Target, a haloacid dehalogenase-like hydrolase (possibly just one domain of it): MNVILDLDETIINTHLSRTFTPRHFKRAKLFHYKMMSKKYIVIARPGLEAFLDWLFANFTVSVWTAATRAYAFFVIKYFIMNNPNRVPLYIFSSEHCCASQKKGKSHKDLSILYKRFPHQYSPHNTVIIDDREDICEHQKKNSYCIPPFFFLKHKSYNDMELKKVKKFLKNFS
Starting binder, a 74-residue minibinder: MRALWKLFKKGLSIKDANKFFAIYSIFQPLSPELREGKLNIEEVRSEIFKKAKEEGLSEEIAELIFEAVKEAIK

Predicted structure:
């Protein structure tokens, strides 16, 4: 069983360092976070560690992000592959989204994986977890549309959405 | 799968990390250079080592990239 995992607003939320105030830091300290040089501050969604441990133990996990390779590397290094048991099968970034957009119905079209890698991916064994409705709507049977995570929103540190994704995936697997 | 973890745990600069990851990305399922059907593993290895040398990455890093690619396509 395969899970294709989005990054931004699905498992982490990122803020520009240039506009990051002392009030933002006070809020960020409620979460696990990491500074990406002088450019970004990356904040983990509540429950991420337990979710990833369970996910990688039960599924073949790949990442598909619209972000650049450099940004994806940072997020994966510090928020996913900080544990040796969490090695994604594939890591798709913005260039792979471009290829998907040209050949498919969206920048993350699972049917391209089904066609190209039928030994790994099929509509019977694959689900994408993404916050974007346009990614999820054209492939509803193979997606979970997670509410987007924004760490500055009220009660964001009480977010339970990854727990709901786990519940969904238990029924899928 | 372990080779990719070793690459991520190396103390590489951001520039060098981007270089190895760009090379690794060429050999993933959606890369324009990766054709459907069987991969010629010796051609893949040769291309990885060539690109790593061009980018100034060590032979150790090139070997890890190749191992990571092999682990992903098995």
């Amino acid at each position: 069983m395969n899970v294709i995992l989005d990054l931004d607003e699905t498992i982490i939320n990122t803020h520009l360092s240039r506009t990051f105030t002392p009030r933002h830091f006070k809020r960020a300290k409620l979460f696990h976070y990491k500074m990406m040089s002088k450019k970004y501050i990356v904040i983990a969604r509540p429950g991420l560690e337990a979710f990833l441990d369970w996910l990688f133990a039960n599924f073949t996990v790949s990442v598909w992000t619209a972000a650049t390779r450099a940004y994806a590397f940072f997020v994966i290094k510090y928020f996913i592959m900080n544990n040796p048991n969490r090695v994604p099968l594939y890591i798709f970034s913005s260039e792979h989204c471009c290829a998907s957009q040209k050949k498919g119905k969206s920048h993350k079209d699972l049917s391209i994986l089904y066609k190209r890698f039928p030994h790994q991916y099929s509509p019977h064994n694959t689900v994408i977890i993404d916050d974007r409705e346009d990614i999820c709507e054209h492939q509803k049977k193979n997606s979970y549309c997670i509410p987007p995570f924004f760490f500055l929103k009220h009660k964001s540190y009480n977010d339970m959405e990854l727990k709901k994704v786990k519940k969904f995936l238990k029924n899928f697997s | 799968m372990r080779a990719l973890w070793k690459l991520f745990k190396k103390g590489l600069s951001i520039k060098d990390a981007n270089k190895f990851f760009a090379i690794y990305s060429i050999f993933q399922p959606l890369s324009p250079e990766l054709r459907e059907g069987k991969l010629n593993i010796e051609e893949v290895r040769s291309e990885i080592f060539k690109k790593a040398k061009e980018e100034g990455l060590s032979e150790e890093i090139a070997e890890l990239i190749f191992e990571a690619v092999k682990e992903a396509i098995k």

The starting binder sits on a mostly greasy patch of the target with a few basic residues around it. Its N-terminus and first helix cover target residues Phe73, Ile76, Lys77, Met81, Pro84, Val87 and Leu89. Binder Phe8 reaches into the Phe73/Ile76/Lys77/Met81 cluster, while Trp5 packs on Met81 and Pro84 and uses its side chain to hydrogen-bond the backbone of Met81. The second helix runs past target Arg69, Phe73 and Ile91 with Phe20, Phe21 and Ala22, then reaches Arg116 and Phe117 through Pro29. Everything below, structures and binding effects alike, is predicted from computed models; nothing here has been measured.

The first variant is S31A, on the binder's second helix. Ser31 has no steady contact with the target in the starting model. The substitution is expected to hurt, by a plain margin, so the starting sequence remains the parent sequence. The model no longer gives a dependable placement for the binder, and since Ser31 wasn't touching anything steadily, the contacts don't explain the drop.

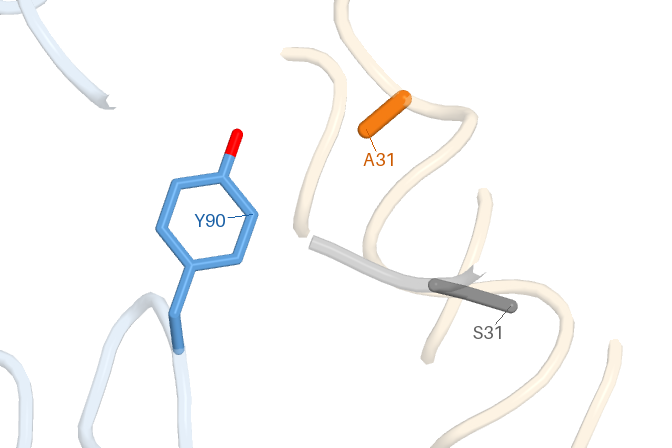
S31A laid onto the earlier design's pose, with the old side chain in gray, the new one in orange and target Tyr90 in blue. Only one of the repeated predictions is pictured each time, with dashes for its possible hydrogen bonds; the description keeps to bonds found in a majority of the models.

Next is K9Q, on the first helix. Lys9 also lacks a steady target contact. Predicted affinity increases by a large margin, and K9Q becomes part of the parent sequence. The Gln9 side chain now hydrogen-bonds the backbone of target Met81, and binder Phe21 additionally packs on target Phe73. A likely reason is that a neutral amide can bond to the backbone here without bringing a positive charge close to target Lys77.

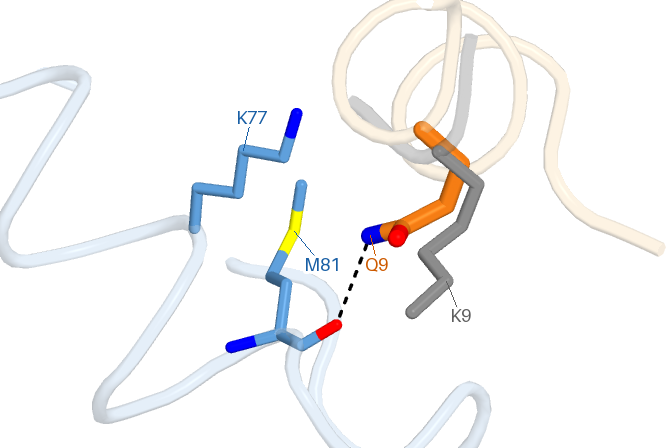
K9Q, shown with target residues Lys77 and Met81.

P32D changes a second-helix proline that packs on target Phe117. The variant comes out far behind the parent sequence in the prediction, so Pro32 stays. No trustworthy binding pose comes back for it. Probably a charged side chain is a poor swap for a nonpolar one resting on an aromatic ring.

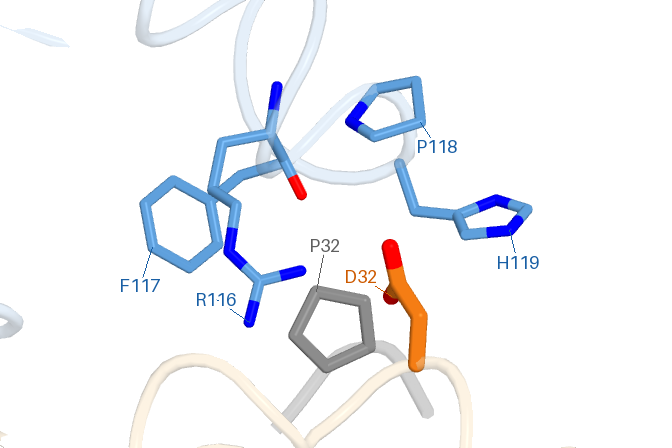
P32D, shown with target residues Arg116, Phe117, Pro118 and His119.

In L30Y, the residue being replaced has only marginal contact with target Arg116. The substitution is expected to hurt badly, and the parent sequence keeps Leu30. The modelled complex becomes unreliable. Tyrosine is bulkier and more polar than leucine, which may not suit this spot, but so slight an original contact can't account for so large a loss.

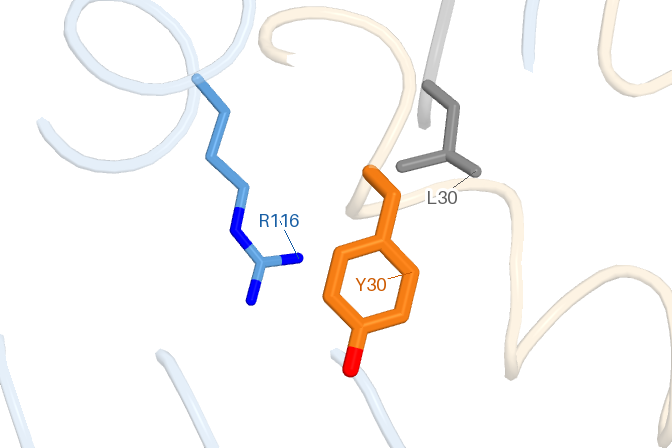
L30Y, shown with target residue Arg116.

N18D swaps an amide for an acid of nearly the same size. Asn18, on the second helix, lightly brushes target Arg69 and Ala70. Predicted affinity decreases sharply, and the parent sequence is unchanged. The model can't place this variant with any certainty. An acid near an arginine would normally look attractive, so simple charge pairing doesn't explain the result.

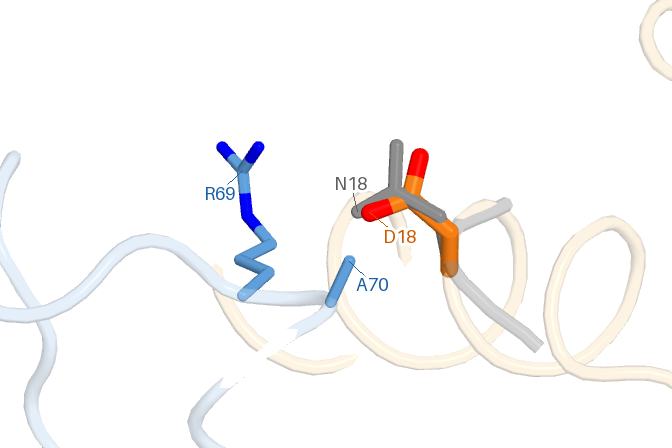
N18D laid onto the earlier design's pose, with target residues Arg69 and Ala70.

P32E returns to the proline that packs on target Phe117, this time with a longer acid. It too falls far behind the parent sequence in the prediction and isn't carried forward. Once more the binder has no well-defined position on the target. The outcome matches P32D, so the same inference holds: a charge fits poorly where a nonpolar side chain covers Phe117, and extra length doesn't rescue it.

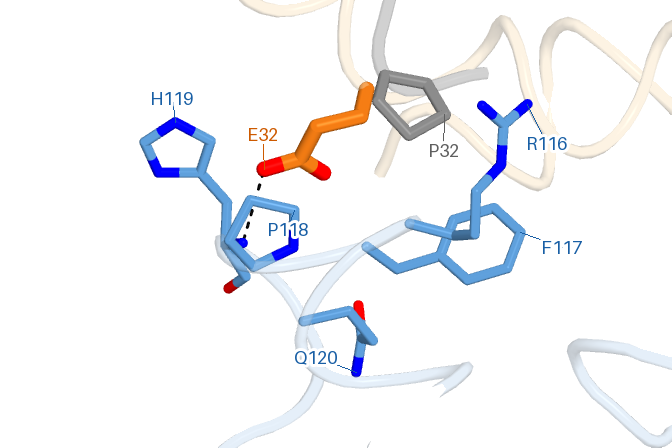
P32E, shown with target residues Arg116, Phe117, Pro118, His119 and Gln120.

F20Y adds one hydroxyl group to a second-helix phenylalanine that packs on target Phe73. The cost is large: predicted affinity drops far below that of the parent sequence, which keeps Phe20. The model loses its firm view of the complex. The ring itself is retained, so the added polar group in a greasy contact is the likelier problem.

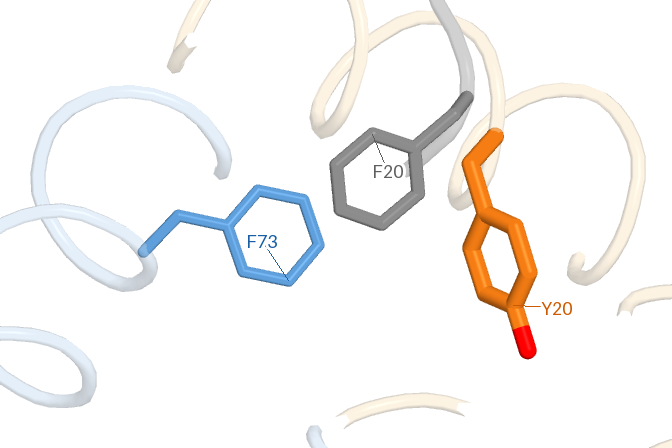
F20Y, shown with target residue Phe73.

E36D keeps the negative charge but shortens the side chain. In the parent sequence, Glu36 hydrogen-bonds target His119. The variant is expected to bind much less well, and Glu36 is retained. No stable arrangement emerges from the modelling. The shorter side chain may not span the distance to His119, though that is a lot of loss to pin on one hydrogen bond.

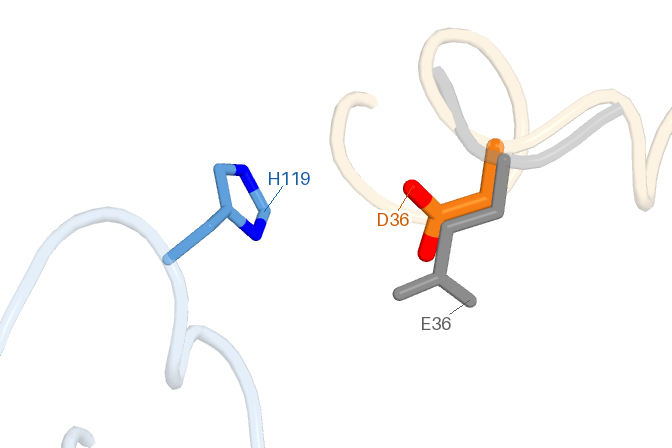
E36D, shown with target residue His119.

F8L trades an aromatic side chain for a smaller aliphatic one at the centre of the first helix's contact. Phe8 packs on target Phe73, Ile76, Lys77, Met81 and Ile91, and its backbone hydrogen-bonds Lys77. In the prediction, the substitution comes out far behind, so the parent sequence stands. The binding mode is no longer resolved. Leucine is still greasy, so what is probably missed is the size and aromatic surface of phenylalanine.

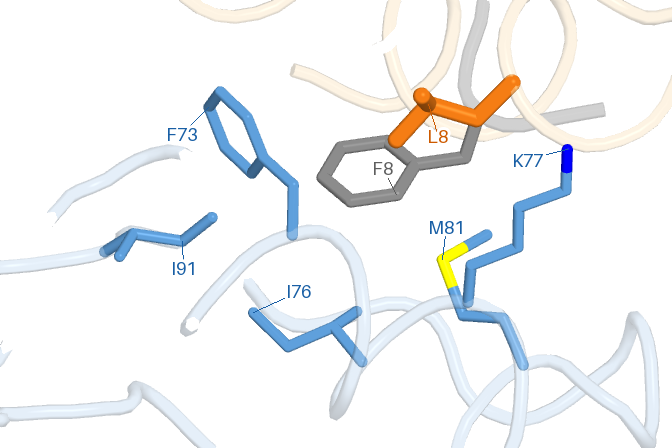
F8L, shown with target residues Phe73, Ile76, Lys77, Met81 and Ile91.

Y24Q replaces a second-helix tyrosine that makes only glancing contact with target Leu89. Predicted affinity decreases by a wide margin, and Tyr24 stays. The model gives no clear answer about where the variant sits. Glutamine offers less nonpolar surface to a leucine, which may contribute, but the weak starting contact leaves most of the effect unexplained.

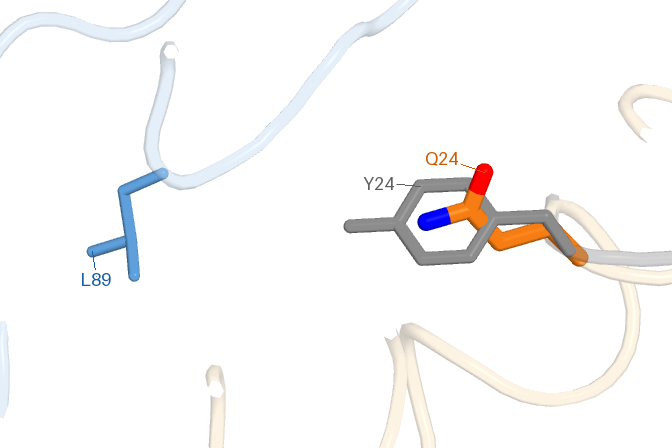
Y24Q laid onto the earlier design's pose, with target residue Leu89.

P29E puts an acid in place of a second-helix proline whose backbone hydrogen-bonds target Arg116. It comes out far ahead in the prediction, so the parent sequence now carries K9Q + P29E. The backbone bond to Arg116 survives, and Glu29 adds a hydrogen bond to target His96. Nearby, Ser31 now packs on Tyr90 and Pro32 on Arg116. An acid plausibly suits this basic corner of the target, where proline's side chain could offer no hydrogen bond.

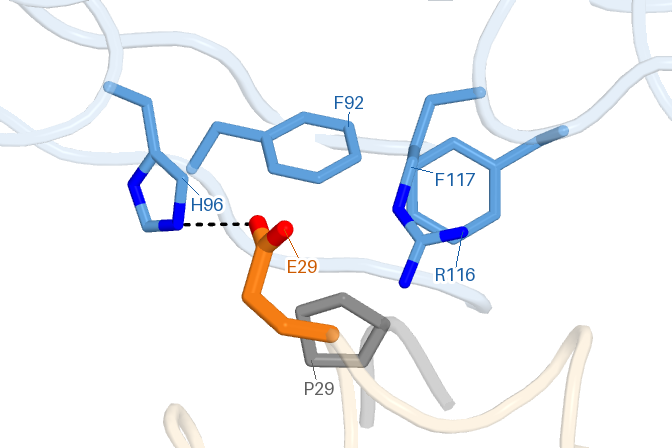
P29E, shown with target residues Phe92, His96, Arg116 and Phe117.

S25N enlarges a small polar residue on the second helix. Ser25 hydrogen-bonds target Glu95 in the parent sequence. The variant is expected to do far worse, and Ser25 is kept. A credible pose is missing again. Asparagine can also hydrogen-bond, so its extra bulk is the simpler suspect.

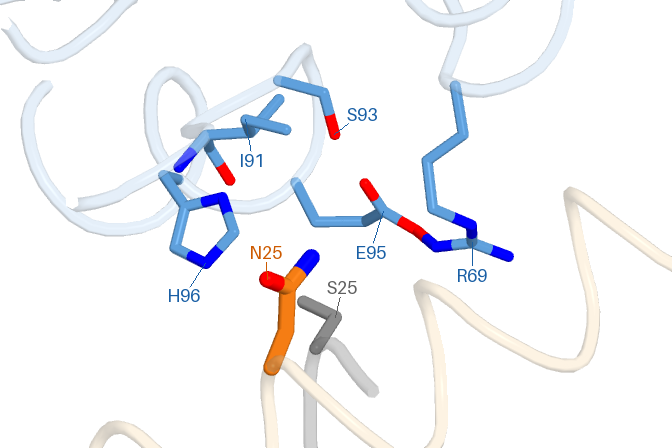
S25N, shown with target residues Arg69, Ile91, Ser93, Glu95 and His96.

N18E revisits Asn18, which in the current parent sequence hydrogen-bonds target Arg69. Predicted affinity again falls a long way, and the asparagine stays. The modelled interface can't be relied on. As with N18D, an acid beside Arg69 ought to look favorable on charge alone, so the contacts offer no good explanation for either result.

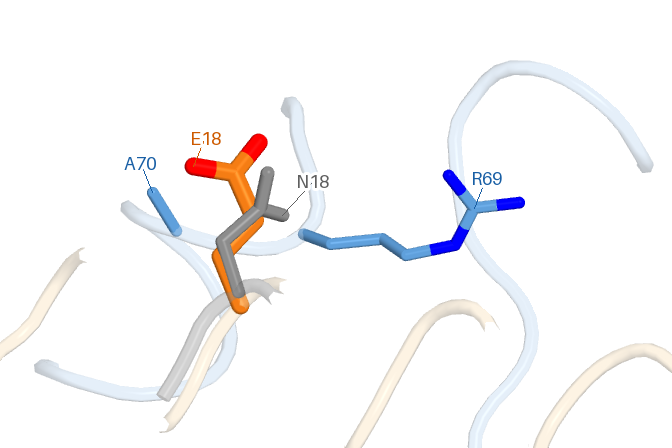
N18E, shown with target residues Arg69 and Ala70.

W5Y exchanges one aromatic residue for a smaller one on the first helix. Trp5 packs on target Met81, Pro84 and Val87, and its side chain hydrogen-bonds the backbone of Met81. The two sequences come out about level in the prediction, and with no gain to carry forward, the parent sequence keeps Trp5. Tyr5 still packs on Met81 and Pro84 and picks up Asn83, but it loses Val87 and the hydrogen bond. An aromatic ring may be the main requirement here, with the losses and the new contact roughly balancing.

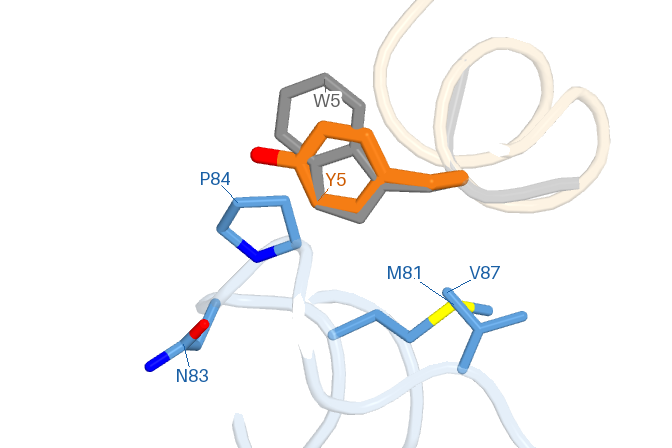
W5Y, shown with target residues Met81, Asn83, Pro84 and Val87.

F21A cuts a large second-helix side chain down to a methyl group. Phe21 packs on target Arg69, Phe73 and Ile91. The substitution is expected to hurt severely, leaving the parent sequence as it is. The prediction can no longer fix the binder in place. Losing most of the side chain that fills the space between these three residues is a reasonable explanation.

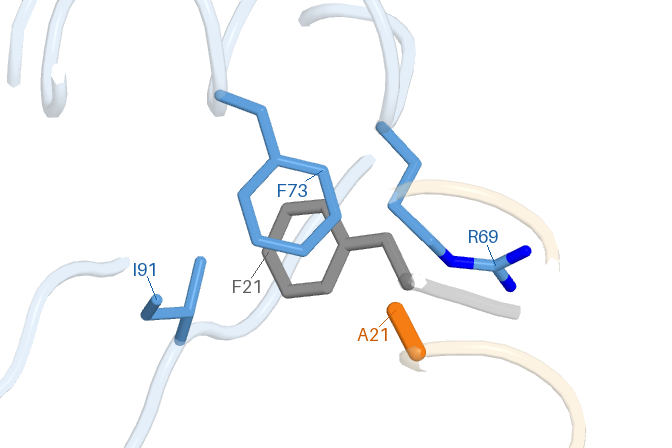
F21A, shown with target residues Arg69, Phe73 and Ile91.

E33Q removes a charge while keeping nearly the same shape. Glu33 forms a salt bridge with target Arg116. The variant lands far behind the parent sequence in the prediction, so Glu33 stays. Here the model does show an interface: Gln33 has no steady contact, Glu29 picks up a salt bridge with Arg116, and Glu36 hydrogen-bonds His119. Meanwhile Asn18 swaps its hydrogen bond to Arg69 for packing, and Pro32 lets go of Arg116. Neutral glutamine can't form a salt bridge, and the new contacts elsewhere apparently don't make up for that.

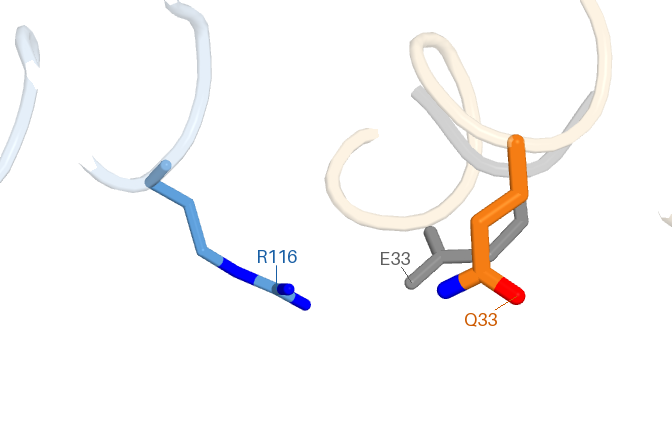
E33Q, shown with target residue Arg116.

M1G strips the side chain from the binder's first residue, which lies in a loop and packs on target Val87 and Leu89. Predicted affinity decreases greatly, and Met1 is retained. Gly1 has only faint contact with Val87 and none with Leu89. With no side chain, glycine can't cover this greasy patch, which fits the direction of the change.

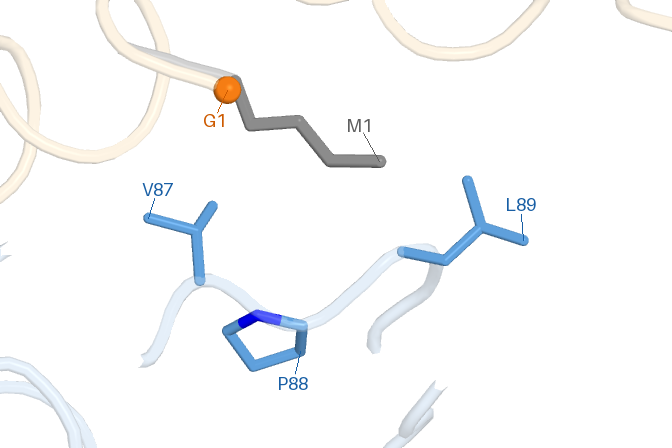
M1G, shown with target residues Val87, Pro88 and Leu89.

A72L enlarges a small residue on the fourth helix, near the binder's C-terminus. Ala72 just grazes target Leu89 and Tyr90. The variant comes out ahead in the prediction by a plain margin and becomes the new parent sequence. Leu72 packs properly on both residues, and Ser31 now hydrogen-bonds Tyr90 rather than packing on it, while Phe8 gives up its contact with Ile91. More nonpolar surface against Leu89 and Tyr90 is the likely benefit.

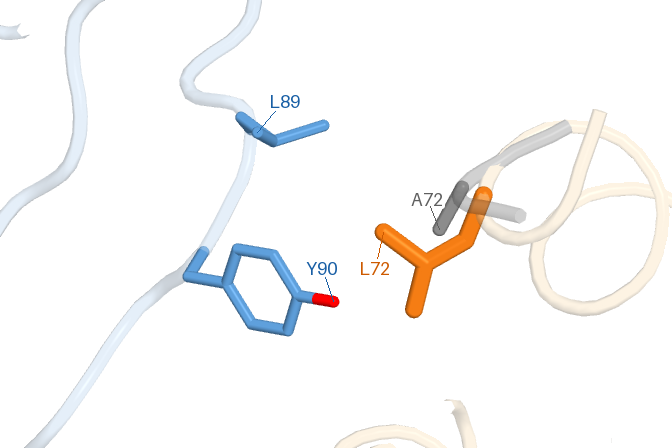
A72L, shown with target residues Leu89 and Tyr90.

The best design overall is therefore the starting sequence with K9Q + P29E + A72L, and its predicted affinity is far above the start's.

Final design: MRALWKLFQKGLSIKDANKFFAIYSIFQELSPELREGKLNIEEVRSEIFKKAKEEGLSEEIAELIFEAVKELIK

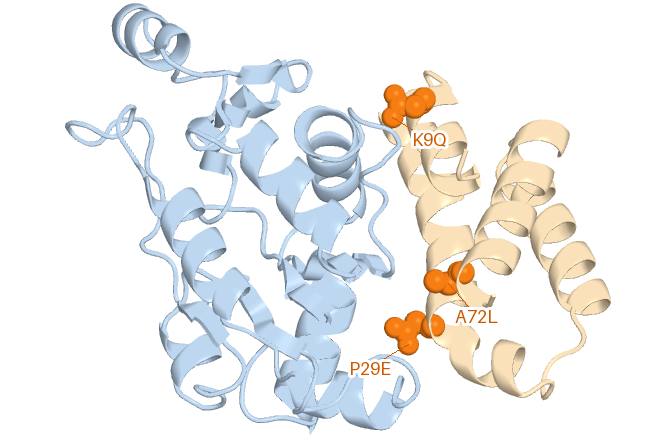
The whole final complex, with the target in pale blue, the binder in pale orange and the side chains that differ from the start as orange spheres.

So what does this target want? The predictions favor a greasy, largely aromatic core on the binder's first two helices. Phe8 belongs against Phe73, Ile76, Lys77 and Met81, and leucine isn't a substitute. Phe20 should stay free of a hydroxyl, and Phe21 should stay large. Position 5 is more forgiving, since tryptophan and tyrosine come out level. At the edges, Met1 and Leu72 supply nonpolar cover around Pro84, Leu89 and Tyr90, and trimming position 1 to glycine is predicted to be costly.

Polar groups pay off at particular places. Gln9 reaches the backbone of Met81, Glu29 reaches His96, and Glu33 needs its charge for Arg116. That doesn't make acids welcome everywhere near a basic residue: both aspartate and glutamate fail in the prediction at position 18, beside Arg69, and at position 32, where proline covers Phe117. Keep Asn18 and Pro32.

Some advice rests on thinner ground. Ser25, Leu30, Ser31, Tyr24 and Glu36 are each best left alone on the predictions, but each was tested with a single replacement, and their contacts explain the losses only partly or not at all. The safest reading is to preserve the aromatic core, match charge and hydrogen bonds residue by residue, and add nonpolar surface where a small side chain only grazes a greasy part of the target.